Interviewer: The target is a DUF3077 domain-containing protein, or possibly one domain of it: MSEVITHAYTPMMNVDAMSEQDCRQALKDLLQDGFAKDQQLIELKVGCQKLDGMLVKLLDLFISESYSKLHAEMKPMAEYLQEQRAAQAARKVH

The starting minibinder is: MESLRDFFEAFGIEVDEESIERLLEAMGFDSIEDLLEFYLDAFQEFHELVDDRIDKSAGHSSKEIEDLKSIKKILDLLIEFLEDALS

Here is the predicted structure of the unmutated complex.
């Protein structure tokens, strides 16, 4: 006899077949603060997923103490932003 | 909006106007400012981690510390860009 209530009450019968999406949703519900929820939602969109993936890559380089590579990865980002700020300032002048 | 686009493009991510609107909706942000604040917070945390690593430099070479200081300067630039975009 199946323990129907126990089985339903333990849907963590979390069978391995339970989708990754279902597990992600459960984590999102548990992390209802704005920061964890926002980060998980980013994983659902291509643009934010790419940015988050880049941030994770930078953090992985930092954790692995690969500072020369980390610096090399970040340098073009800063140079690009400085160029854009200069271009914006020039347009605002006229 | 141009600041957000420039920020994403610095990471090699192409963004168009329609993608930005979908991005805000999918992330649950009410505005571009909320999204920029999210990343500002993330880079401020990263900056603190780097700064702490520099302060606790025992066991690291002079080259590693130099690289960490350069990374910290880059984080300062990224943070300044986001702060200016939010001002």

Where do they meet?

Designer: Along the target's helices. Binder helix 1 lies against target Leu51, Met77 and Tyr80, helix 3 covers the stretch from Leu55 to Phe62, and helix 4 runs from Tyr67 to Arg85. All structures and effects on binding here are a model's plausible guesses, not measurements.

Interviewer: Mutations are always in the binder, and the parent is the best design so far. What about Phe7 to Glu, Phe11 to Ile and Glu80 to Leu?

Designer: They are predicted to destabilize the complex. In helix 1, both rings touched target Leu51, and Phe11 also reached Met54 and Met77. Neither replacement keeps a steady contact, and the binder shifts. Leu80 also gives up a salt bridge to target Arg85, so several losses could contribute.

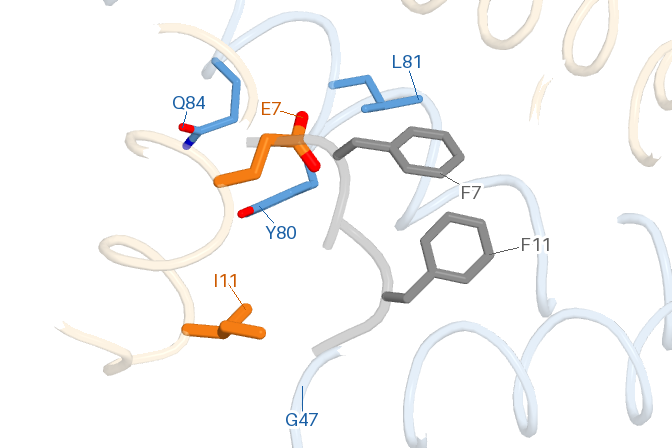
Phe11 to Ile and Phe7 to Glu near target Gly47, Tyr80, Leu81 and Gln84, with old side chains gray (overlaid on the new pose), new ones orange and target residues blue. Dashes in these pictures mark polar contacts in a single prediction; the discussion ignores those that don't recur across predictions.

Interviewer: And Glu64 to Asp, Leu78 to Phe and Phe81 to Thr, all in helix 4?

Designer: This variant is predicted to stabilize the complex and becomes the parent. Phe78 extends from target Leu81 to Met74 and Met77, plausibly filling a hydrophobic patch better. Thr81 trades ring packing for a hydrogen bond to target Arg85, while the shorter Asp64 avoids a close approach to the target's like-charged Glu65. Any of these may help.

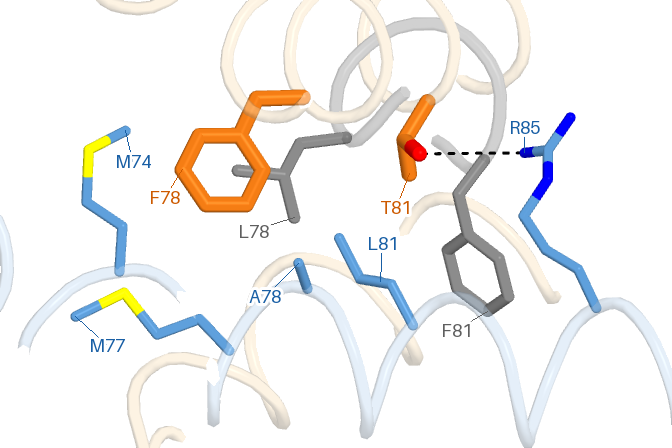
Leu78 to Phe and Phe81 to Thr beside target Met74, Met77, Ala78, Leu81 and Arg85.

Interviewer: What happens with Ile20 to Gln, Phe29 to Tyr and Ile71 to Met?

Designer: Strong destabilization is predicted. Met71 retains isoleucine's target neighbors, Tyr67, Leu70, His71 and Met74, and the other two positions hardly meet the target. The contacts offer little explanation.

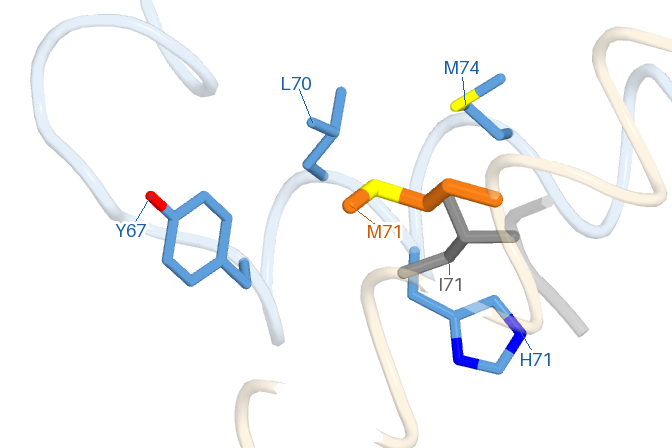
Ile71 to Met among target Tyr67, Leu70, His71 and Met74.

Interviewer: Ile13 to Val, Leu23 to Met and Thr81 to Ser?

Designer: Predicted stability is about unchanged, so the parent stays. Loop residue 13 moves from target Gly47 to Lys50 and Leu51, and Met23 reaches Cys48. Ser81 rests on target Leu81 without the hydrogen bond to Arg85, so gains and losses may cancel.

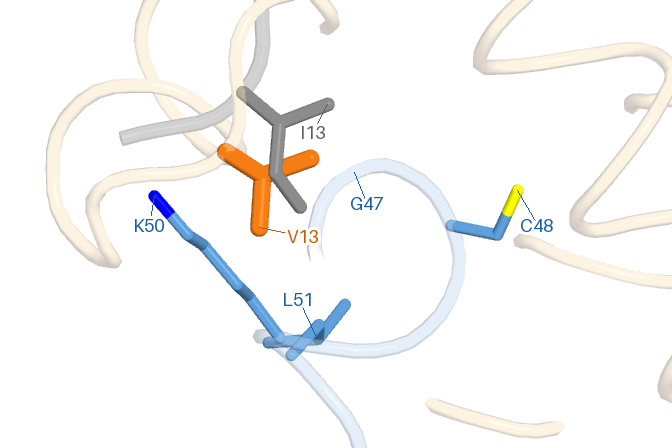
Ile13 to Val near target Gly47, Cys48, Lys50 and Leu51.

Interviewer: How about Glu2 to Leu, Phe11 to Leu and Ala42 to Leu?

Designer: The prediction is essentially level, though the pose moves. Leu2 exchanges polar bonds with target Gln88 and Arg91 for packing on Arg85. Leu11 holds target Leu51 and Met77 but loses Met54, and Leu42, like alanine, only grazes Leu55.

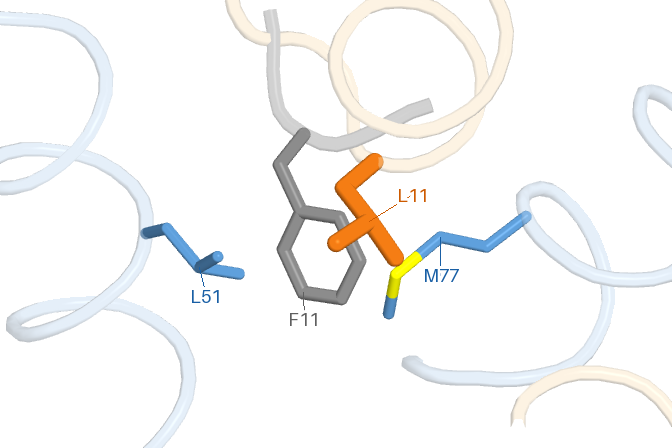
Phe11 to Leu beside target Leu51 and Met77, with the parent overlaid on the new pose.

Interviewer: Asp6 to Ser, Phe7 to Leu and Ala10 to Ser, in helix 1?

Designer: Again, no real change is predicted. Ser6 preserves the hydrogen bond to target Gln88, and position 7 remains marginal. Ser10 keeps target Met77 but lets go of Tyr80 and Leu81, perhaps offset by new packing from helix 4.

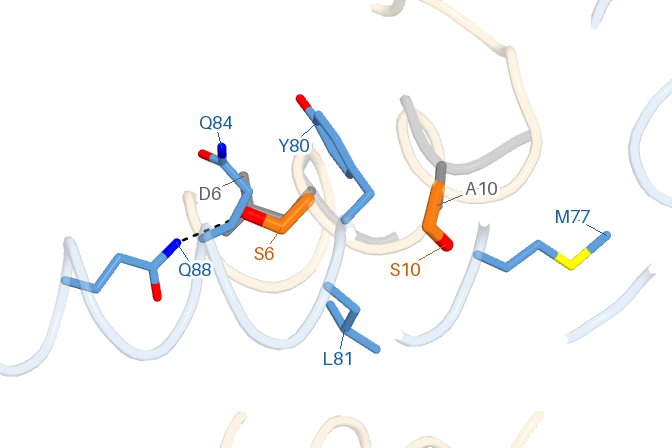
Asp6 to Ser and Ala10 to Ser near target Met77, Tyr80, Leu81, Gln84 and Gln88.

Interviewer: What of Ile20 to Gln, Asp64 to Gln and Glu80 to Asp?

Designer: The complex is predicted to be about as stable as before. Gln64 still lies on target Tyr67, and the shorter Asp80 loses the salt bridge to Arg85. Gln20 makes no steady contact and seems tolerated here, which points toward Tyr29 or Met71 in its earlier variant.

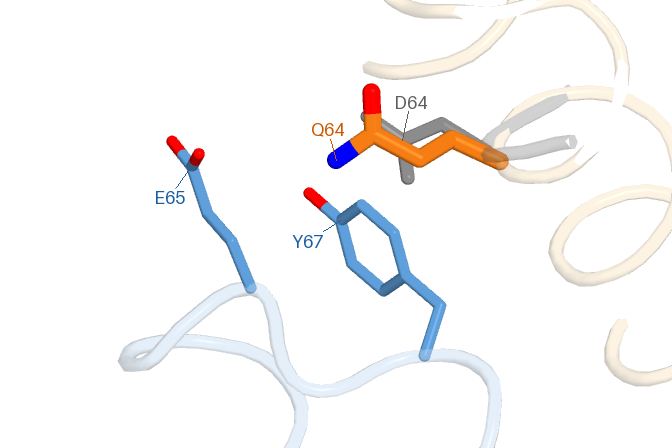
Asp64 to Gln beside target Glu65 and Tyr67, with the parent overlaid on the new pose.

Interviewer: Ser3 to Gly, Leu68 to Phe and Leu77 to Glu?

Designer: These are predicted to destabilize the complex severely, and no reliable pose emerges. In the parent, Leu68 lies on target Phe62 and Tyr67, and Leu77 on Ala78, Leu81 and Gln82. Extra bulk at the former or charge at the latter might disrupt packing, and glycine could loosen helix 1.

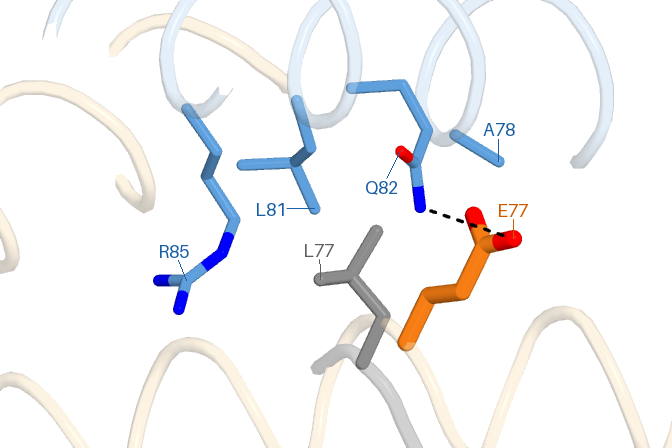
Leu77 to Glu with target Ala78, Leu81, Gln82 and Arg85.

Interviewer: And Ser19 to Ala, Leu75 to Val and Phe78 to Tyr?

Designer: The model predicts destabilization. Tyr78 adds a hydrogen bond to the backbone of target Met74, and Ala19 reaches Gln40 and Leu44. However, Val75 retreats from target Met74, and binder Phe46 loses target Leu58 and Leu59. The lost hydrophobic packing may outweigh the gains.

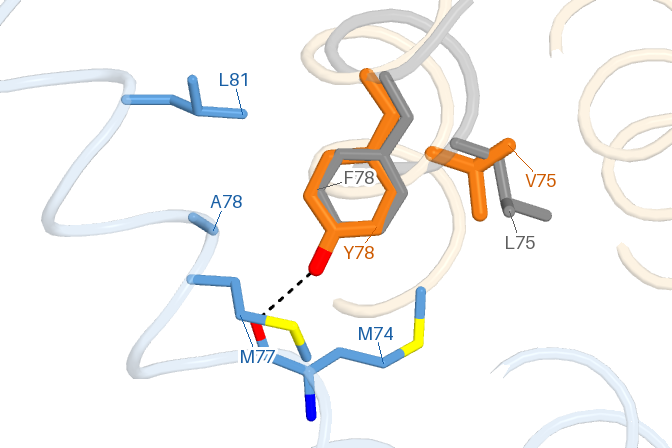
Phe78 to Tyr and Leu75 to Val beside target Met74, Met77, Ala78 and Leu81.

Interviewer: Ile20 to Leu, Leu49 to Phe and Leu68 to Phe?

Designer: A large loss of stability is predicted. Leu20 just brushes target Leu44, and position 49 stays on Phe62. Phe68 loses that ring, while binder Ile71 loses target Tyr67. Both variants carrying Phe68 fare badly, suggesting this corner has little spare room.

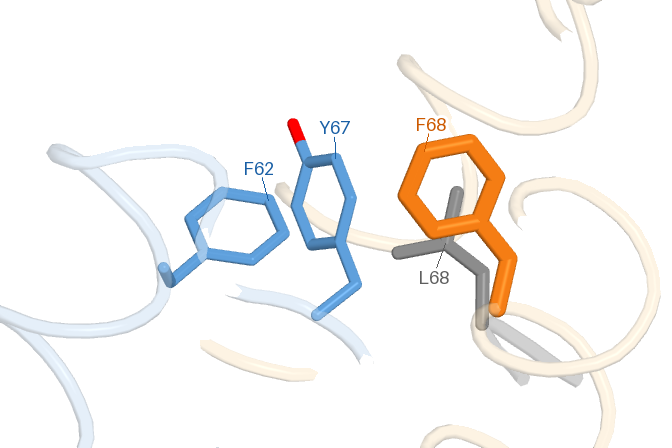
Leu68 to Phe beside target Phe62 and Tyr67.

Interviewer: What about Leu23 to Ile, Arg53 to Leu and Ile71 to Thr?

Designer: They are predicted to destabilize the complex greatly, leaving no trustworthy pose. Leu23 had no steady contact, but Arg53 lay across target Phe62 and hydrogen-bonded to Tyr67. Leucine cannot make that bond, and the smaller, polar threonine probably suits Ile71's largely hydrophobic pocket poorly.

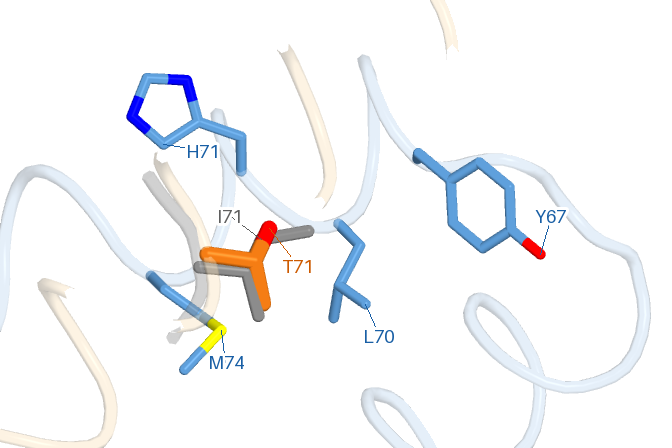
Ile71 to Thr among target Tyr67, Leu70, His71 and Met74, with the variant overlaid on the parent's pose.

Interviewer: Asp6 to Ala, Ala42 to Phe and Asp52 to Lys?

Designer: Together they are predicted to stabilize the complex, giving a new parent. Where alanine grazed target Leu55, Phe42 in helix 3 covers both Leu55 and Leu59, plausibly filling a gap. Binder Phe11 now reaches that Leu55 too. Ala6 keeps target Gln84 but drops the bond to Gln88, and Lys52 has no steady partner.

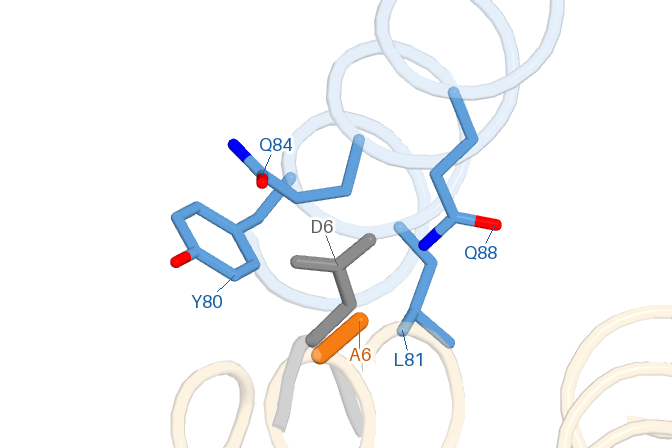
Asp6 to Ala near target Tyr80, Leu81, Gln84 and Gln88, with the previous binder overlaid on the new pose.

Interviewer: Ala6 to Pro, Met27 to Tyr and Asp64 to Glu?

Designer: This combination is predicted to destabilize the complex. Each position keeps its packing, and Tyr27 even adds a hydrogen bond to target Asp52. Proline may distort helix 1, where binder Glu2 loses its salt bridge to target Arg91.

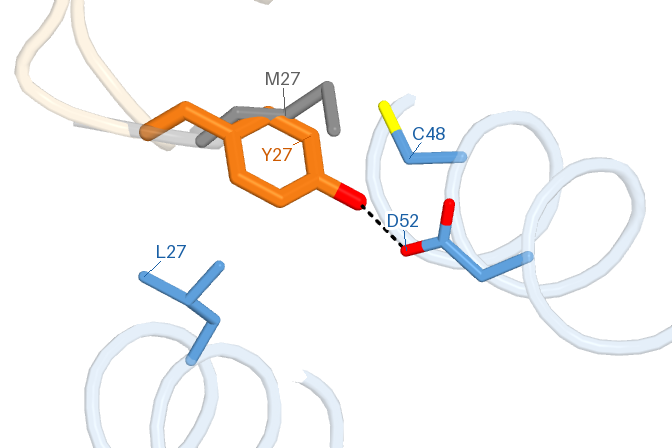
Met27 to Tyr near target Leu27, Cys48 and Asp52, with the parent overlaid on the new pose.

Interviewer: How do Phe42 to Leu, Leu49 to Ala and Arg53 to Lys fare?

Designer: Predicted stability hardly moves, and the parent stands. Leu42 switches from target Leu55 and Leu59 to Leu27 and Leu31. Ala49 and Lys53 both keep target Phe62, and lysine trades the bond to Tyr67 for a salt bridge with Glu65, which may compensate.

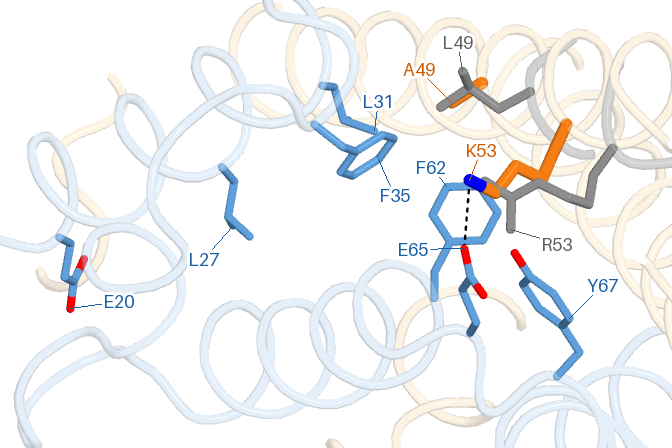
Arg53 to Lys and Leu49 to Ala with target Glu20, Leu27, Leu31, Phe35, Phe62, Glu65 and Tyr67.

Interviewer: Ala6 to Lys, Ile13 to Met and Phe78 to Tyr?

Designer: The expected effect is destabilizing. Lys6 leaves target Gln84, Met13 slides from Leu51 to Gly47, and binder Phe11 loses target Leu55. Tyr78 again bonds to the backbone of target Met74, but that may not repay the cost of burying a hydroxyl.

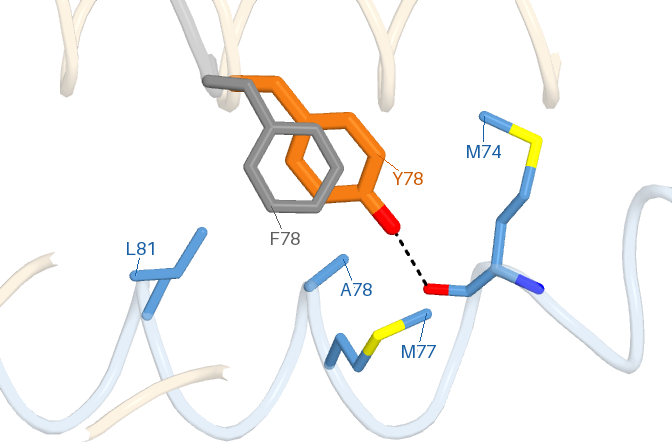
Phe78 to Tyr among target Met74, Met77, Ala78 and Leu81.

Interviewer: Glu9 to Lys, Met27 to Arg and Asp64 to Met?

Designer: These are predicted to stabilize the complex and are carried forward. Arg27 in helix 2 keeps target Cys48 and adds a salt bridge to Asp52. Met64 offers target Tyr67 an uncharged surface near acidic Glu65, while Lys9 still packs on Tyr80 without the hydrogen bond. Better charge matching is a plausible reason.

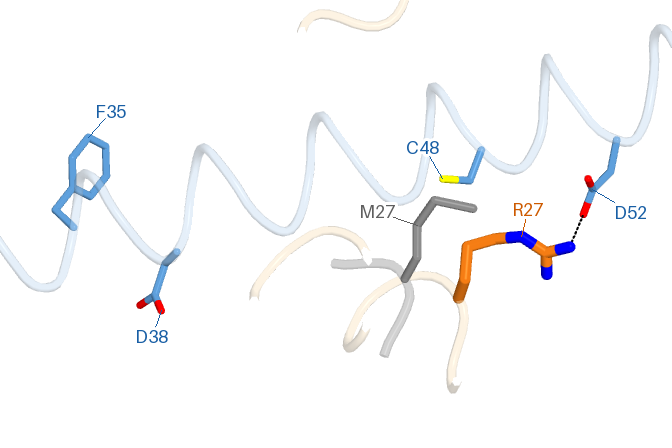
Met27 to Arg near target Phe35, Asp38, Cys48 and Asp52.

Interviewer: And Phe11 to Leu, Arg22 to Glu and Ser70 to Ala?

Designer: They are predicted to destabilize the complex. Glu22 removes a like-charge pairing with target Lys37, but also the packing there. Ala70 stays on target His71, while Leu11 falls short of Leu55. That could matter, since Leu11 was tolerated in a parent that lacked this contact.

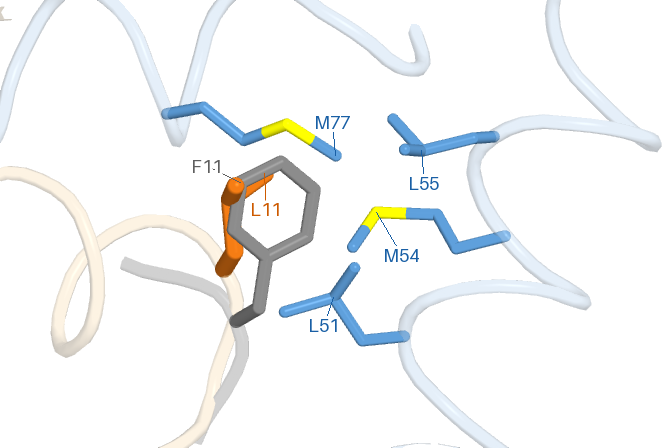
Phe11 to Leu beside target Leu51, Met54, Leu55 and Met77.

Interviewer: Phe46 to Tyr, Ile71 to Leu and Thr81 to Leu?

Designer: Stability is predicted to fall sharply. Tyr46 bonds to the backbone of target Leu58 but loses Leu70. Leu71 gains target Met74 while leaving Tyr67 and His71, and the new leucine at 81 settles on target Leu81. Neighboring helix 4 contacts also disappear, suggesting a disturbed fit.

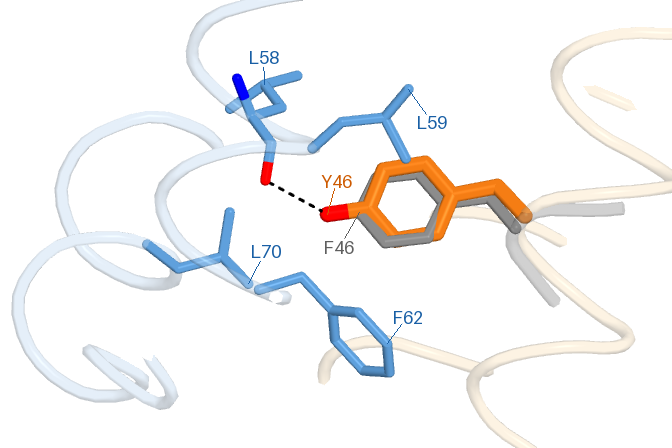
Phe46 to Tyr among target Leu58, Leu59, Phe62 and Leu70.

Interviewer: Which design comes out best?

Designer: The parent carrying Ala6, Lys9, Arg27, Phe42, Lys52, Met64, Phe78 and Thr81, predicted to form a far more stable complex than the start: MESLRAFFKAFGIEVDEESIERLLEARGFDSIEDLLEFYLDFFQEFHELVDKRIDKSAGHSSKMIEDLKSIKKILDLFIETLEDALS

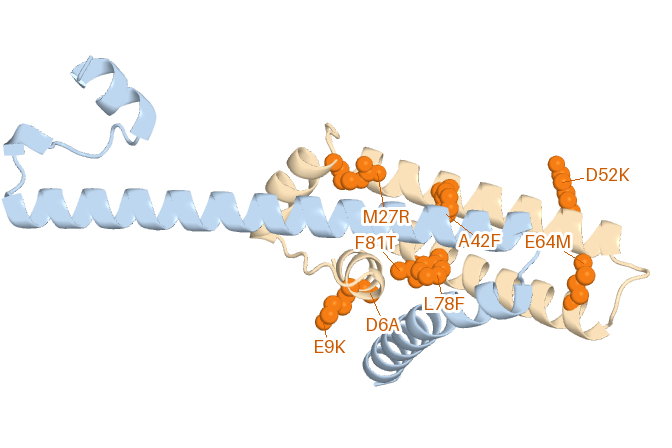
The final complex, with the target pale blue, the binder pale orange and side chains that differ from the start as orange spheres.

Interviewer: So what does this target want from a binder?

Designer: The predictions favor a continuous hydrophobic face, though grouped mutations make individual credit uncertain. Binder Phe11, Phe46 and Phe78 cover the target's leucines and methionines, helped by a large nonpolar residue at 42. Aliphatic Leu68, Ile71 and Leu77 line helix 4. Around the edge, the predictions favor positive residues at binder 27 and 53, facing target Asp52 and Glu65, an uncharged methionine at 64 against target Tyr67, and acids at 80 and 84 near target Arg85.

They disfavor variants that replace Ile71, enlarge Leu68 to Phe, put charge at 77, add a hydroxyl to Phe46 or Phe78, or place proline or glycine in helix 1. In these models, an extra hydrogen bond seldom appears to make up for lost packing.